Researcher: Which surface of the bacterial thiol-disulfide oxidoreductase ResA does this nanobody cover?

The target is: MPVEVGMKAPTFALLDAAEGERHSLEEALQRGPVVLAIYKASCQASKTAMPFLERIFRAYPHERLTVWGIAQDSANVTRSFMRRYGVSFPVLLDQDDYAVSRAFDIPATPTIVLIDRDGTVLWQAAGFQKAAMTELSRRVAELLGVEPVDVVAGTDDVPDWVPG

The starting nanobody is: QVQLVESGGGLVQAEGSLRLSCLVSGDLFSRAVLGWYRQAPGKQREFVARIIGDSNILYADSVRGRFTISKDNSKKTLYLQMGSLQPEDTAVYYCRLAYYEVYWGQGTQVTVSS

Folding the sequences together gives this model.
Amino acid sequence: MPVEVGMKAPTFALLDAAEGERHSLEEALQRGPVVLAIYKASCQASKTAMPFLERIFRAYPHERLTVWGIAQDSANVTRSFMRRYGVSFPVLLDQDDYAVSRAFDIPATPTIVLIDRDGTVLWQAAGFQKAAMTELSRRVAELLGVEPVDVVAGTDDVPDWVPG
Amino acid sequence: QVQLVESGGGLVQAEGSLRLSCLVSGDLFSRAVLGWYRQAPGKQREFVARIIGDSNILYADSVRGRFTISKDNSKKTLYLQMGSLQPEDTAVYYCRLAYYEVYWGQGTQVTVSS
Repeated sequence: MPVEVGMKAPTFALLDAAEGERHSLEEALQRGPVVLAIYKASCQASKTAMPFLERIFRAYPHERLTVWGIAQDSANVTRSFMRRYGVSFPVLLDQDDYAVSRAFDIPATPTIVLIDRDGTVLWQAAGFQKAAMTELSRRVAELLGVEPVDVVAGTDDVPDWVPG
Repeated sequence: QVQLVESGGGLVQAEGSLRLSCLVSGDLFSRAVLGWYRQAPGKQREFVARIIGDSNILYADSVRGRFTISKDNSKKTLYLQMGSLQPEDTAVYYCRLAYYEVYWGQGTQVTVSS
């Protein structure tokens, strides 16, 4: 069963692509909410979505917000993807057995999930939609107590929807 | 190749000030997450401050209000202005650049005497 709004997110710990540092969801949630995107580098919707997640990462103060990518690719492929698409938040490696992708039972890549500090899934979306990025930004802003940033502005070249 | 070189450390009396600099070679400066970490003897390396872009700044609780992170894109230099220093701030301070890869400087010693 796919992880849905209102459920507790599965726990995990993975190494990042950039330096092999371990990241734990349980530990991150002690600091605050988590946005994660489970994705595959070859997926066009993933390629389209990740720059918008970067905009969210850069738009909001990060005192308590964690933003991760969860890649289904090797470390080398993941670092190349990060460079090409301008991803500066940590990307964690779910390669080999796809344990995190299976635990979340994702319907498509990318699957983007907003998790509250108690582990409850507050919001999710699969594939890429500009409307979903707008909604995610608004929800993040609400959790942080700040004004929302329009992360979709200036994206006339990007389609409104890319199926996952 | 990216290299990070810290400077500006030294010995200072409590309540004093120091300014650390980190000169970054290479082209990643403006795109990367830039930060300062510190490691006291016998302790784990800990986060101090980071800056994303020009204005998205985060501080550790222990330094908020006393330390200021900033950067100069034209000089490719990251700064840490440290005020109201206490003996507990004694550590080796490291500059960090993170993007698709992570780079660390060699560190600069800050010693705060009581």

Modeller: It covers a patch of helices and loops, running from the target's Phe57 and His62 to Met82, Ser88 and the acidic Glu19. All structures and binding outcomes here are computed, not measured. Numbering is sequential along each chain and follows no antibody scheme.

Researcher: Taking that nanobody as the working design, what does A98R in CDR3 do?

Modeller: Predicted affinity is much lower. The binder's Ala98 has no steady target contact, and with arginine the nanobody cannot be placed reliably, so the contacts leave this unexplained.

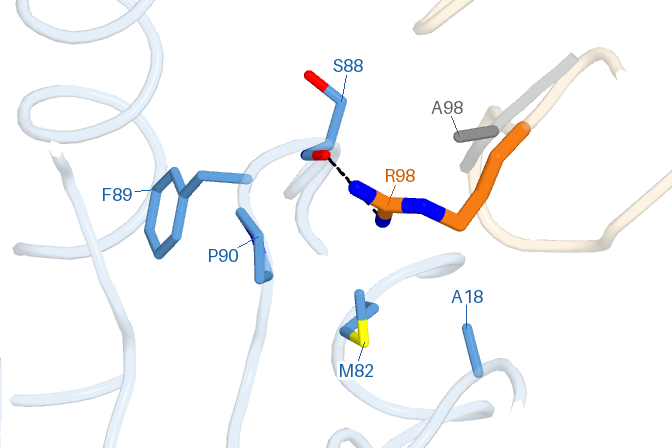
A98R near target Ser88, Phe89 and Pro90, with the old side chain gray, the new one orange and target residues blue. In every panel, a dashed line is a polar contact in that particular model; the description keeps to bonds found in a majority of the models.

Researcher: And Y99H, next door?

Modeller: It is predicted to impair binding severely. The binder's Tyr99 rests against the target loop of Gly86, Val87 and Ser88. The variant has no dependable pose; perhaps the smaller, more polar ring covers that loop poorly.

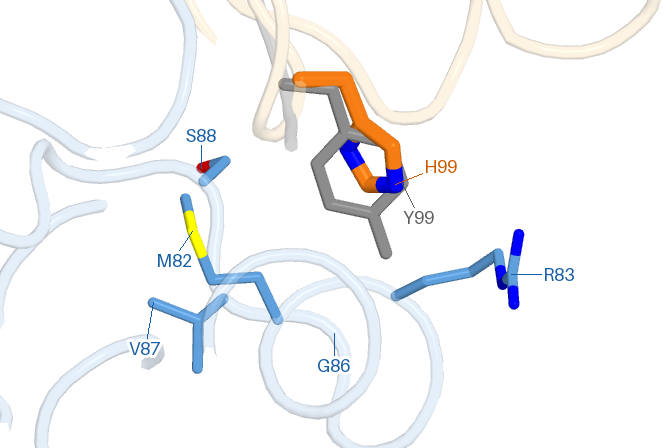
Y99H laid onto the earlier design's pose, beside target Gly86, Val87 and Ser88.

Researcher: What about A32G in CDR1 together with Y99F?

Modeller: The modelled interaction gets stronger, and this becomes the working design. Binder position 32 only grazes target Arg58, before and after. Phe99 keeps the loop contacts and also reaches the target's helical Met82 and Arg83, while binder Arg31 gains a hydrogen bond to that arginine's backbone. Losing the hydroxyl may let the ring settle against nonpolar atoms, though neither substitution is isolated.

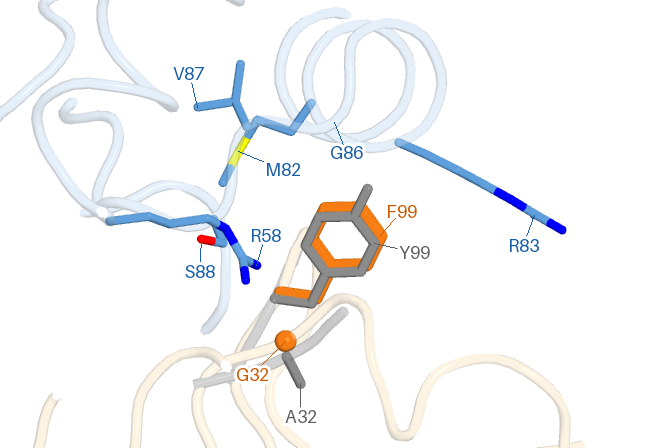
Y99F and A32G, with target Arg58, Met82, Arg83 and Val87.

Researcher: How does R50W in CDR2 fare with F99T?

Modeller: That variant is a far poorer predicted binder and is dropped. Binder Arg50 only brushes target His62, whereas Phe99 spans helix and loop. Threonine may be too small or tryptophan too bulky, but no reliable structure emerges to tell us.

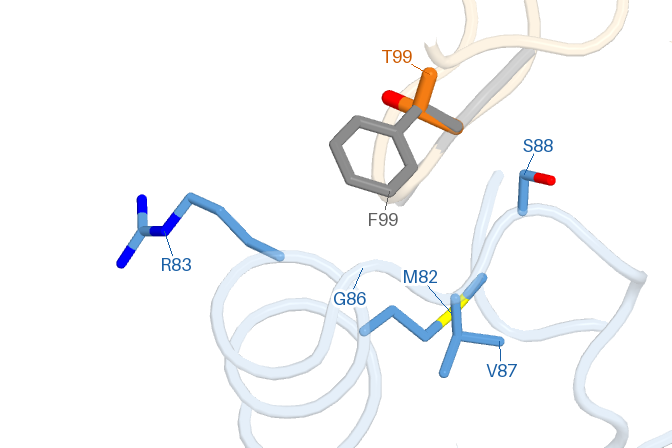
F99T, with target Met82, Arg83 and Val87.

Researcher: What happens with S30D in CDR1?

Modeller: Predicted affinity is about the same, so the binder keeps Ser30. Serine and aspartate both sit at the edge of target Arg58's reach, and the added charge forms no salt bridge.

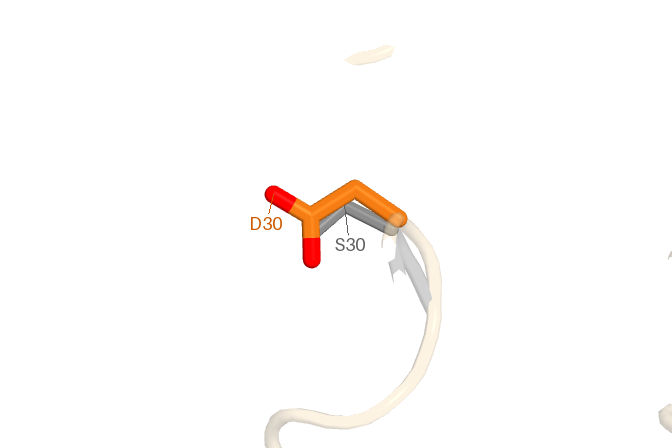
S30D, with no target residue close enough to be drawn.

Researcher: And G53D in CDR2 with F99Y?

Modeller: The modelled interaction gets weaker, so neither stays. Binder position 53 skims target Arg58 either way. Tyr99 holds the loop but loses target Met82 and Arg83, and binder Arg31 loses its bond to the latter. Binder Asn56 also shifts its hydrogen bond from the backbone of target Tyr60 to that of Arg58, and meets His62. This suggests phenylalanine suits position 99 better, although G53D may contribute.

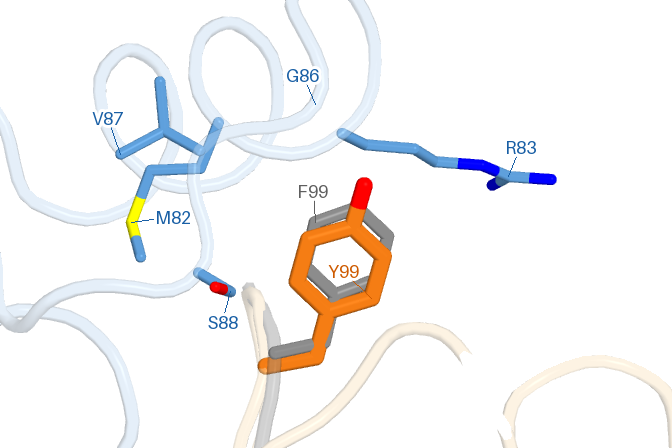
F99Y, with target Met82, Arg83 and Gly86 through Ser88.

Researcher: What does Y100F do in CDR3?

Modeller: It is predicted to be very harmful. Binder Tyr100 lies along target Arg79, Met82 and Arg83, and without its hydroxyl no convincing complex forms. That polar group may suit the arginine-rich surroundings, but no hydrogen bond accounts for the loss.

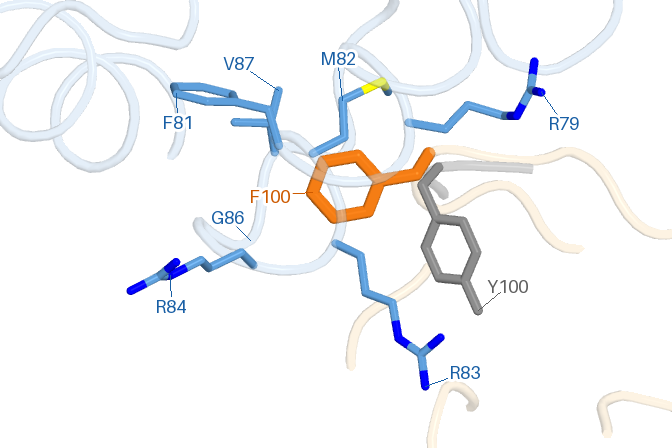
Y100F laid onto the earlier pose, beside target Arg79, Met82 and Arg83.

Researcher: And I52H in CDR2 with Y100L?

Modeller: Predicted affinity is far lower, and the pose becomes uncertain. Binder Ile52 normally presses against target Phe57 and Arg58. Histidine adds polarity there, while leucine removes the ring lying along the other helix. Either could be responsible.

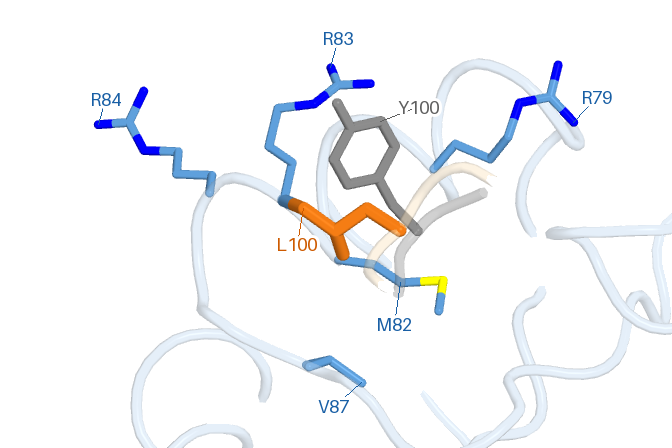
Y100L, with target Arg79, Met82 and Arg83.

Researcher: What about N56D, also in CDR2?

Modeller: It makes a much poorer predicted binder, with no trustworthy placement. Binder Asn56 hydrogen-bonds to the backbone of target Tyr60 and touches Pro61. Aspartate has a similar shape but lacks the amide's donor, which a backbone carbonyl would presumably need.

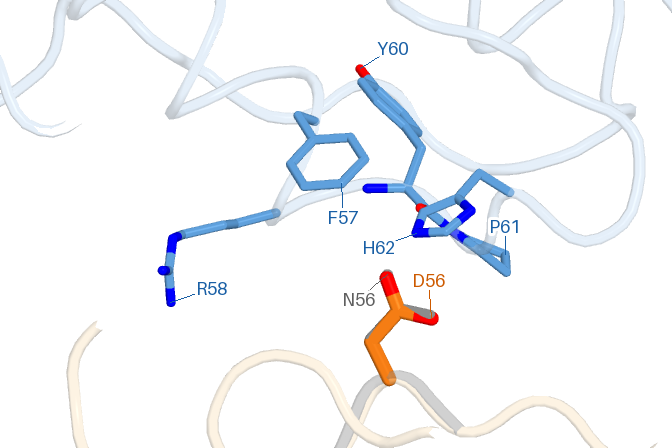
N56D laid onto the earlier pose, beside target Tyr60, Pro61 and His62.

Researcher: How about R31Y in CDR1 with I52M?

Modeller: Together they are predicted to impair binding greatly, leaving the pose unresolved. Binder Arg31 bonds through its own backbone to target Arg58, and also to the backbone of target Arg83. Tyrosine may lose that second link, and flexible methionine may fit target Phe57 less snugly than branched isoleucine.

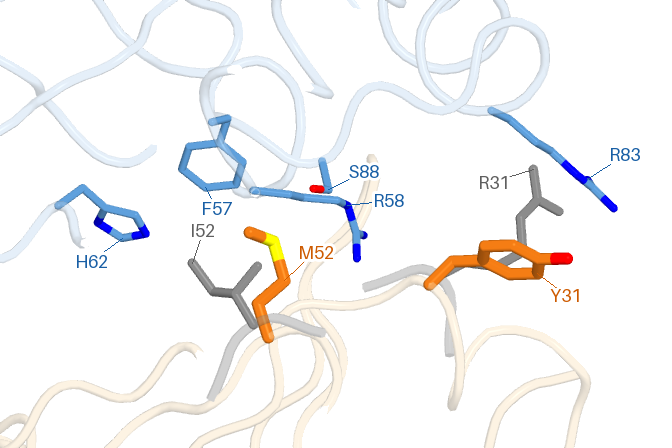
R31Y and I52M laid onto the earlier pose, with target Phe57, Arg58 and Arg83.

Researcher: And G32M with F99Y?

Modeller: The modelled interaction gets much weaker, with no clear binding geometry. Methionine adds bulk near target Arg58, and tyrosine may again forfeit the helix contacts. Their shares cannot be separated.

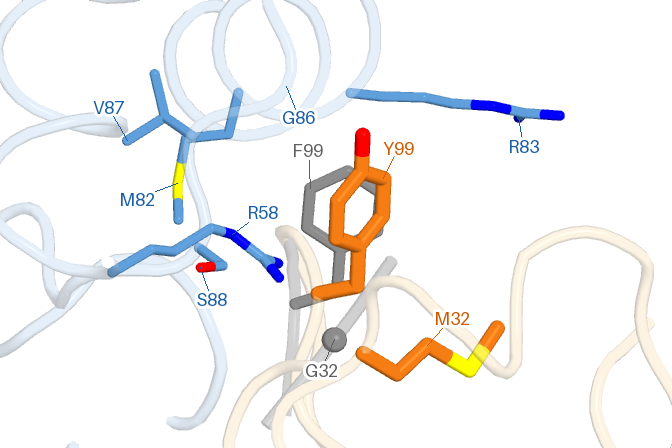
F99Y and G32M laid onto the earlier pose, with target Arg58, Met82 and Arg83.

Researcher: What do F99G and V102G do in CDR3?

Modeller: The pair is predicted to be highly harmful, and no stable placement is found. It removes both the binder's ring at 99 and the valine side chain covering target Ala18 and Glu19. Two glycines probably loosen the loop as well.

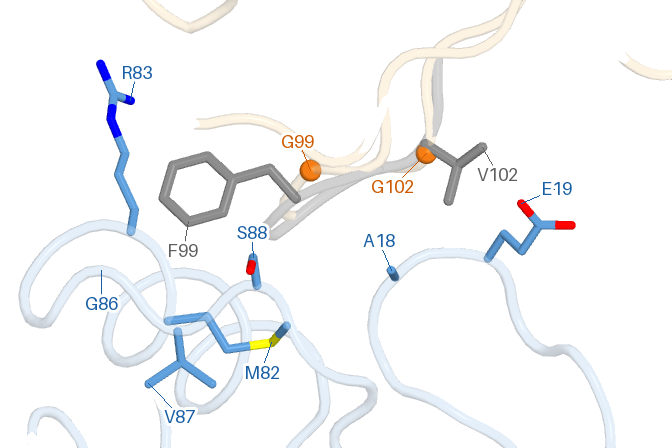
F99G and V102G laid onto the earlier pose, with target Ala18, Glu19, Met82 and Val87.

Researcher: And F99L alone?

Modeller: Predicted affinity is far lower, without a reliable pose, so the binder keeps Phe99. Since leucine is also nonpolar, spanning the target from Met82 to Ser88 seems to require a broad, flat ring.

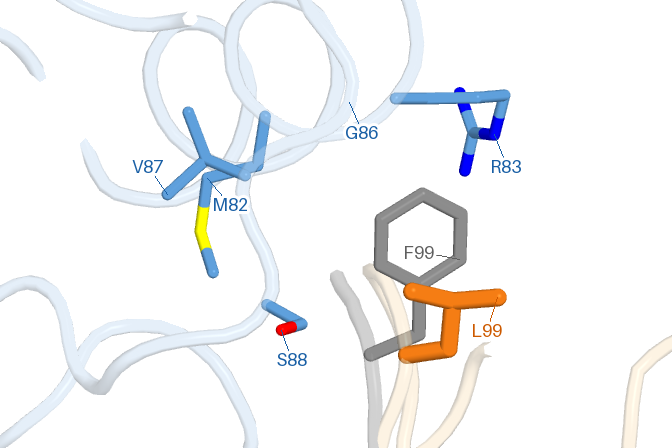
F99L, with target Met82, Arg83 and Ser88.

Researcher: What about R50K with A98R?

Modeller: This is a better predicted binder and becomes the working design. Binder Lys50 rests against target His62 and hydrogen-bonds to it, where arginine hardly made contact. Binder Ala98 merely grazed target Ser88; Arg98 bonds to its backbone and leans on Pro90. The backbone of binder Ser30 also gains a bond to target Arg58. A98R alone was predicted to be very harmful at the start, so its effect apparently depends on R50K, on A32G and Y99F, or on their combination.

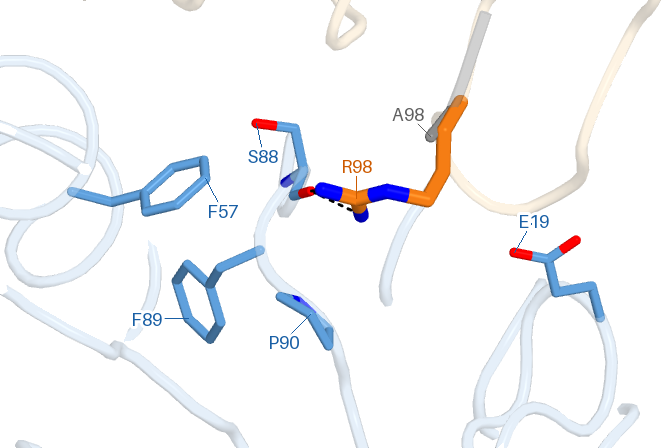
A98R, with target Glu19, Ser88 and Pro90.

Researcher: How does R96K in CDR3 fare?

Modeller: It is predicted to improve binding and is carried forward. Binder Lys96 keeps arginine's salt bridge with target Glu19, and binder Arg98 now forms one with it too. The slimmer lysine may leave room for both positive groups around that carboxylate.

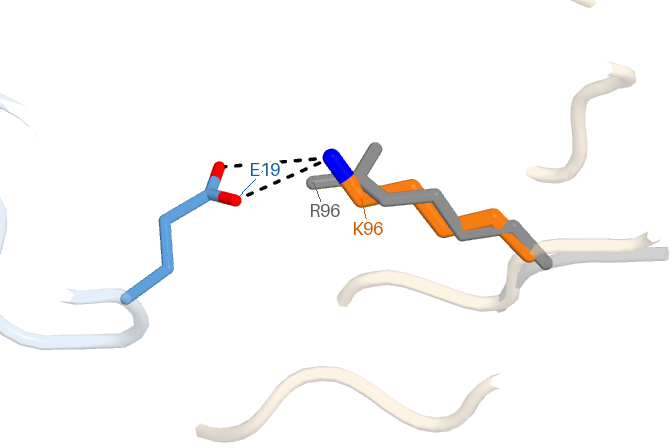
R96K, with target Glu19.

Researcher: And E101F with V102L, in the same loop?

Modeller: The modelled interaction gets far weaker, so both are dropped. Binder Glu101 lightly touches target Ala18 and Arg79, while Phe101 settles on Arg79 alone. Binder Leu102 keeps valine's contact with target Glu19 but loses Ala18. Binder Arg98 gains packing against Glu19, yet Lys50 loses its hydrogen bond to target His62. The added bulk may shift the whole nanobody.

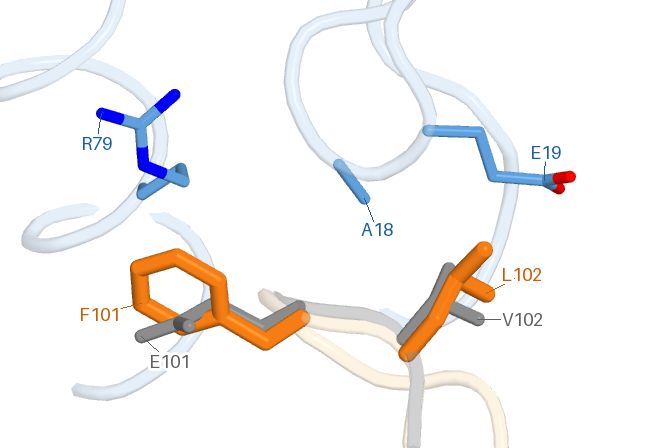
V102L and E101F, with target Ala18, Glu19 and Arg79.

Researcher: Which design comes out best overall?

Modeller: The one carrying A32G, R50K, R96K, A98R and Y99F. Its predicted affinity is far higher than the starting nanobody's, and its interface is modelled with confidence.

Its sequence is: QVQLVESGGGLVQAEGSLRLSCLVSGDLFSRGVLGWYRQAPGKQREFVAKIIGDSNILYADSVRGRFTISKDNSKKTLYLQMGSLQPEDTAVYYCKLRFYEVYWGQGTQVTVSS

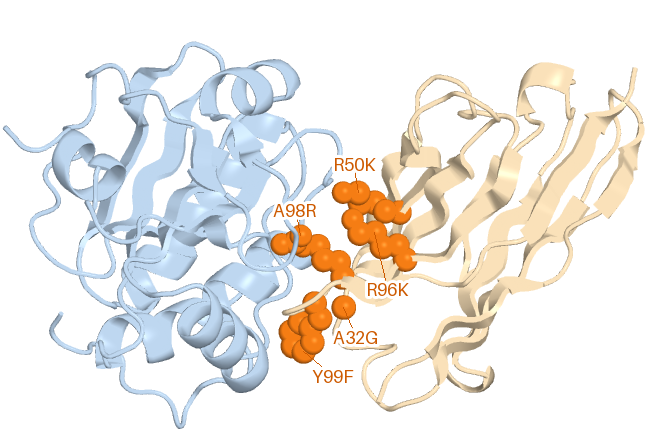
The final complex, with the target pale blue, the binder pale orange and side chains that differ from the start as orange spheres.

Researcher: So what does this target want from a binder?

Modeller: In CDR3, the predictions favor two distinct aromatics: Phe99 across target Met82, Arg83 and the following loop, and Tyr100 along the helix at Arg79. They also favor positive charge facing the acidic loop, with Lys96 and Arg98 sharing target Glu19 and Arg98 reaching target Asp16. Compact Val102 covers target Ala18.

Around target Phe57 and His62, they favor the binder's nonpolar Val33 and Ile52, with hydrogen bonds from Lys50 and the amide of Asn56. Binder Arg31 links both helices, while Leu58 and framework Arg64, both untested, meet target Glu63.

They argue against small or polar residues at binder position 99, removing the hydroxyl at 100, an acid at 56, and enlarging 101 and 102 together. Arginine at 98 is favored only alongside the other retained substitutions.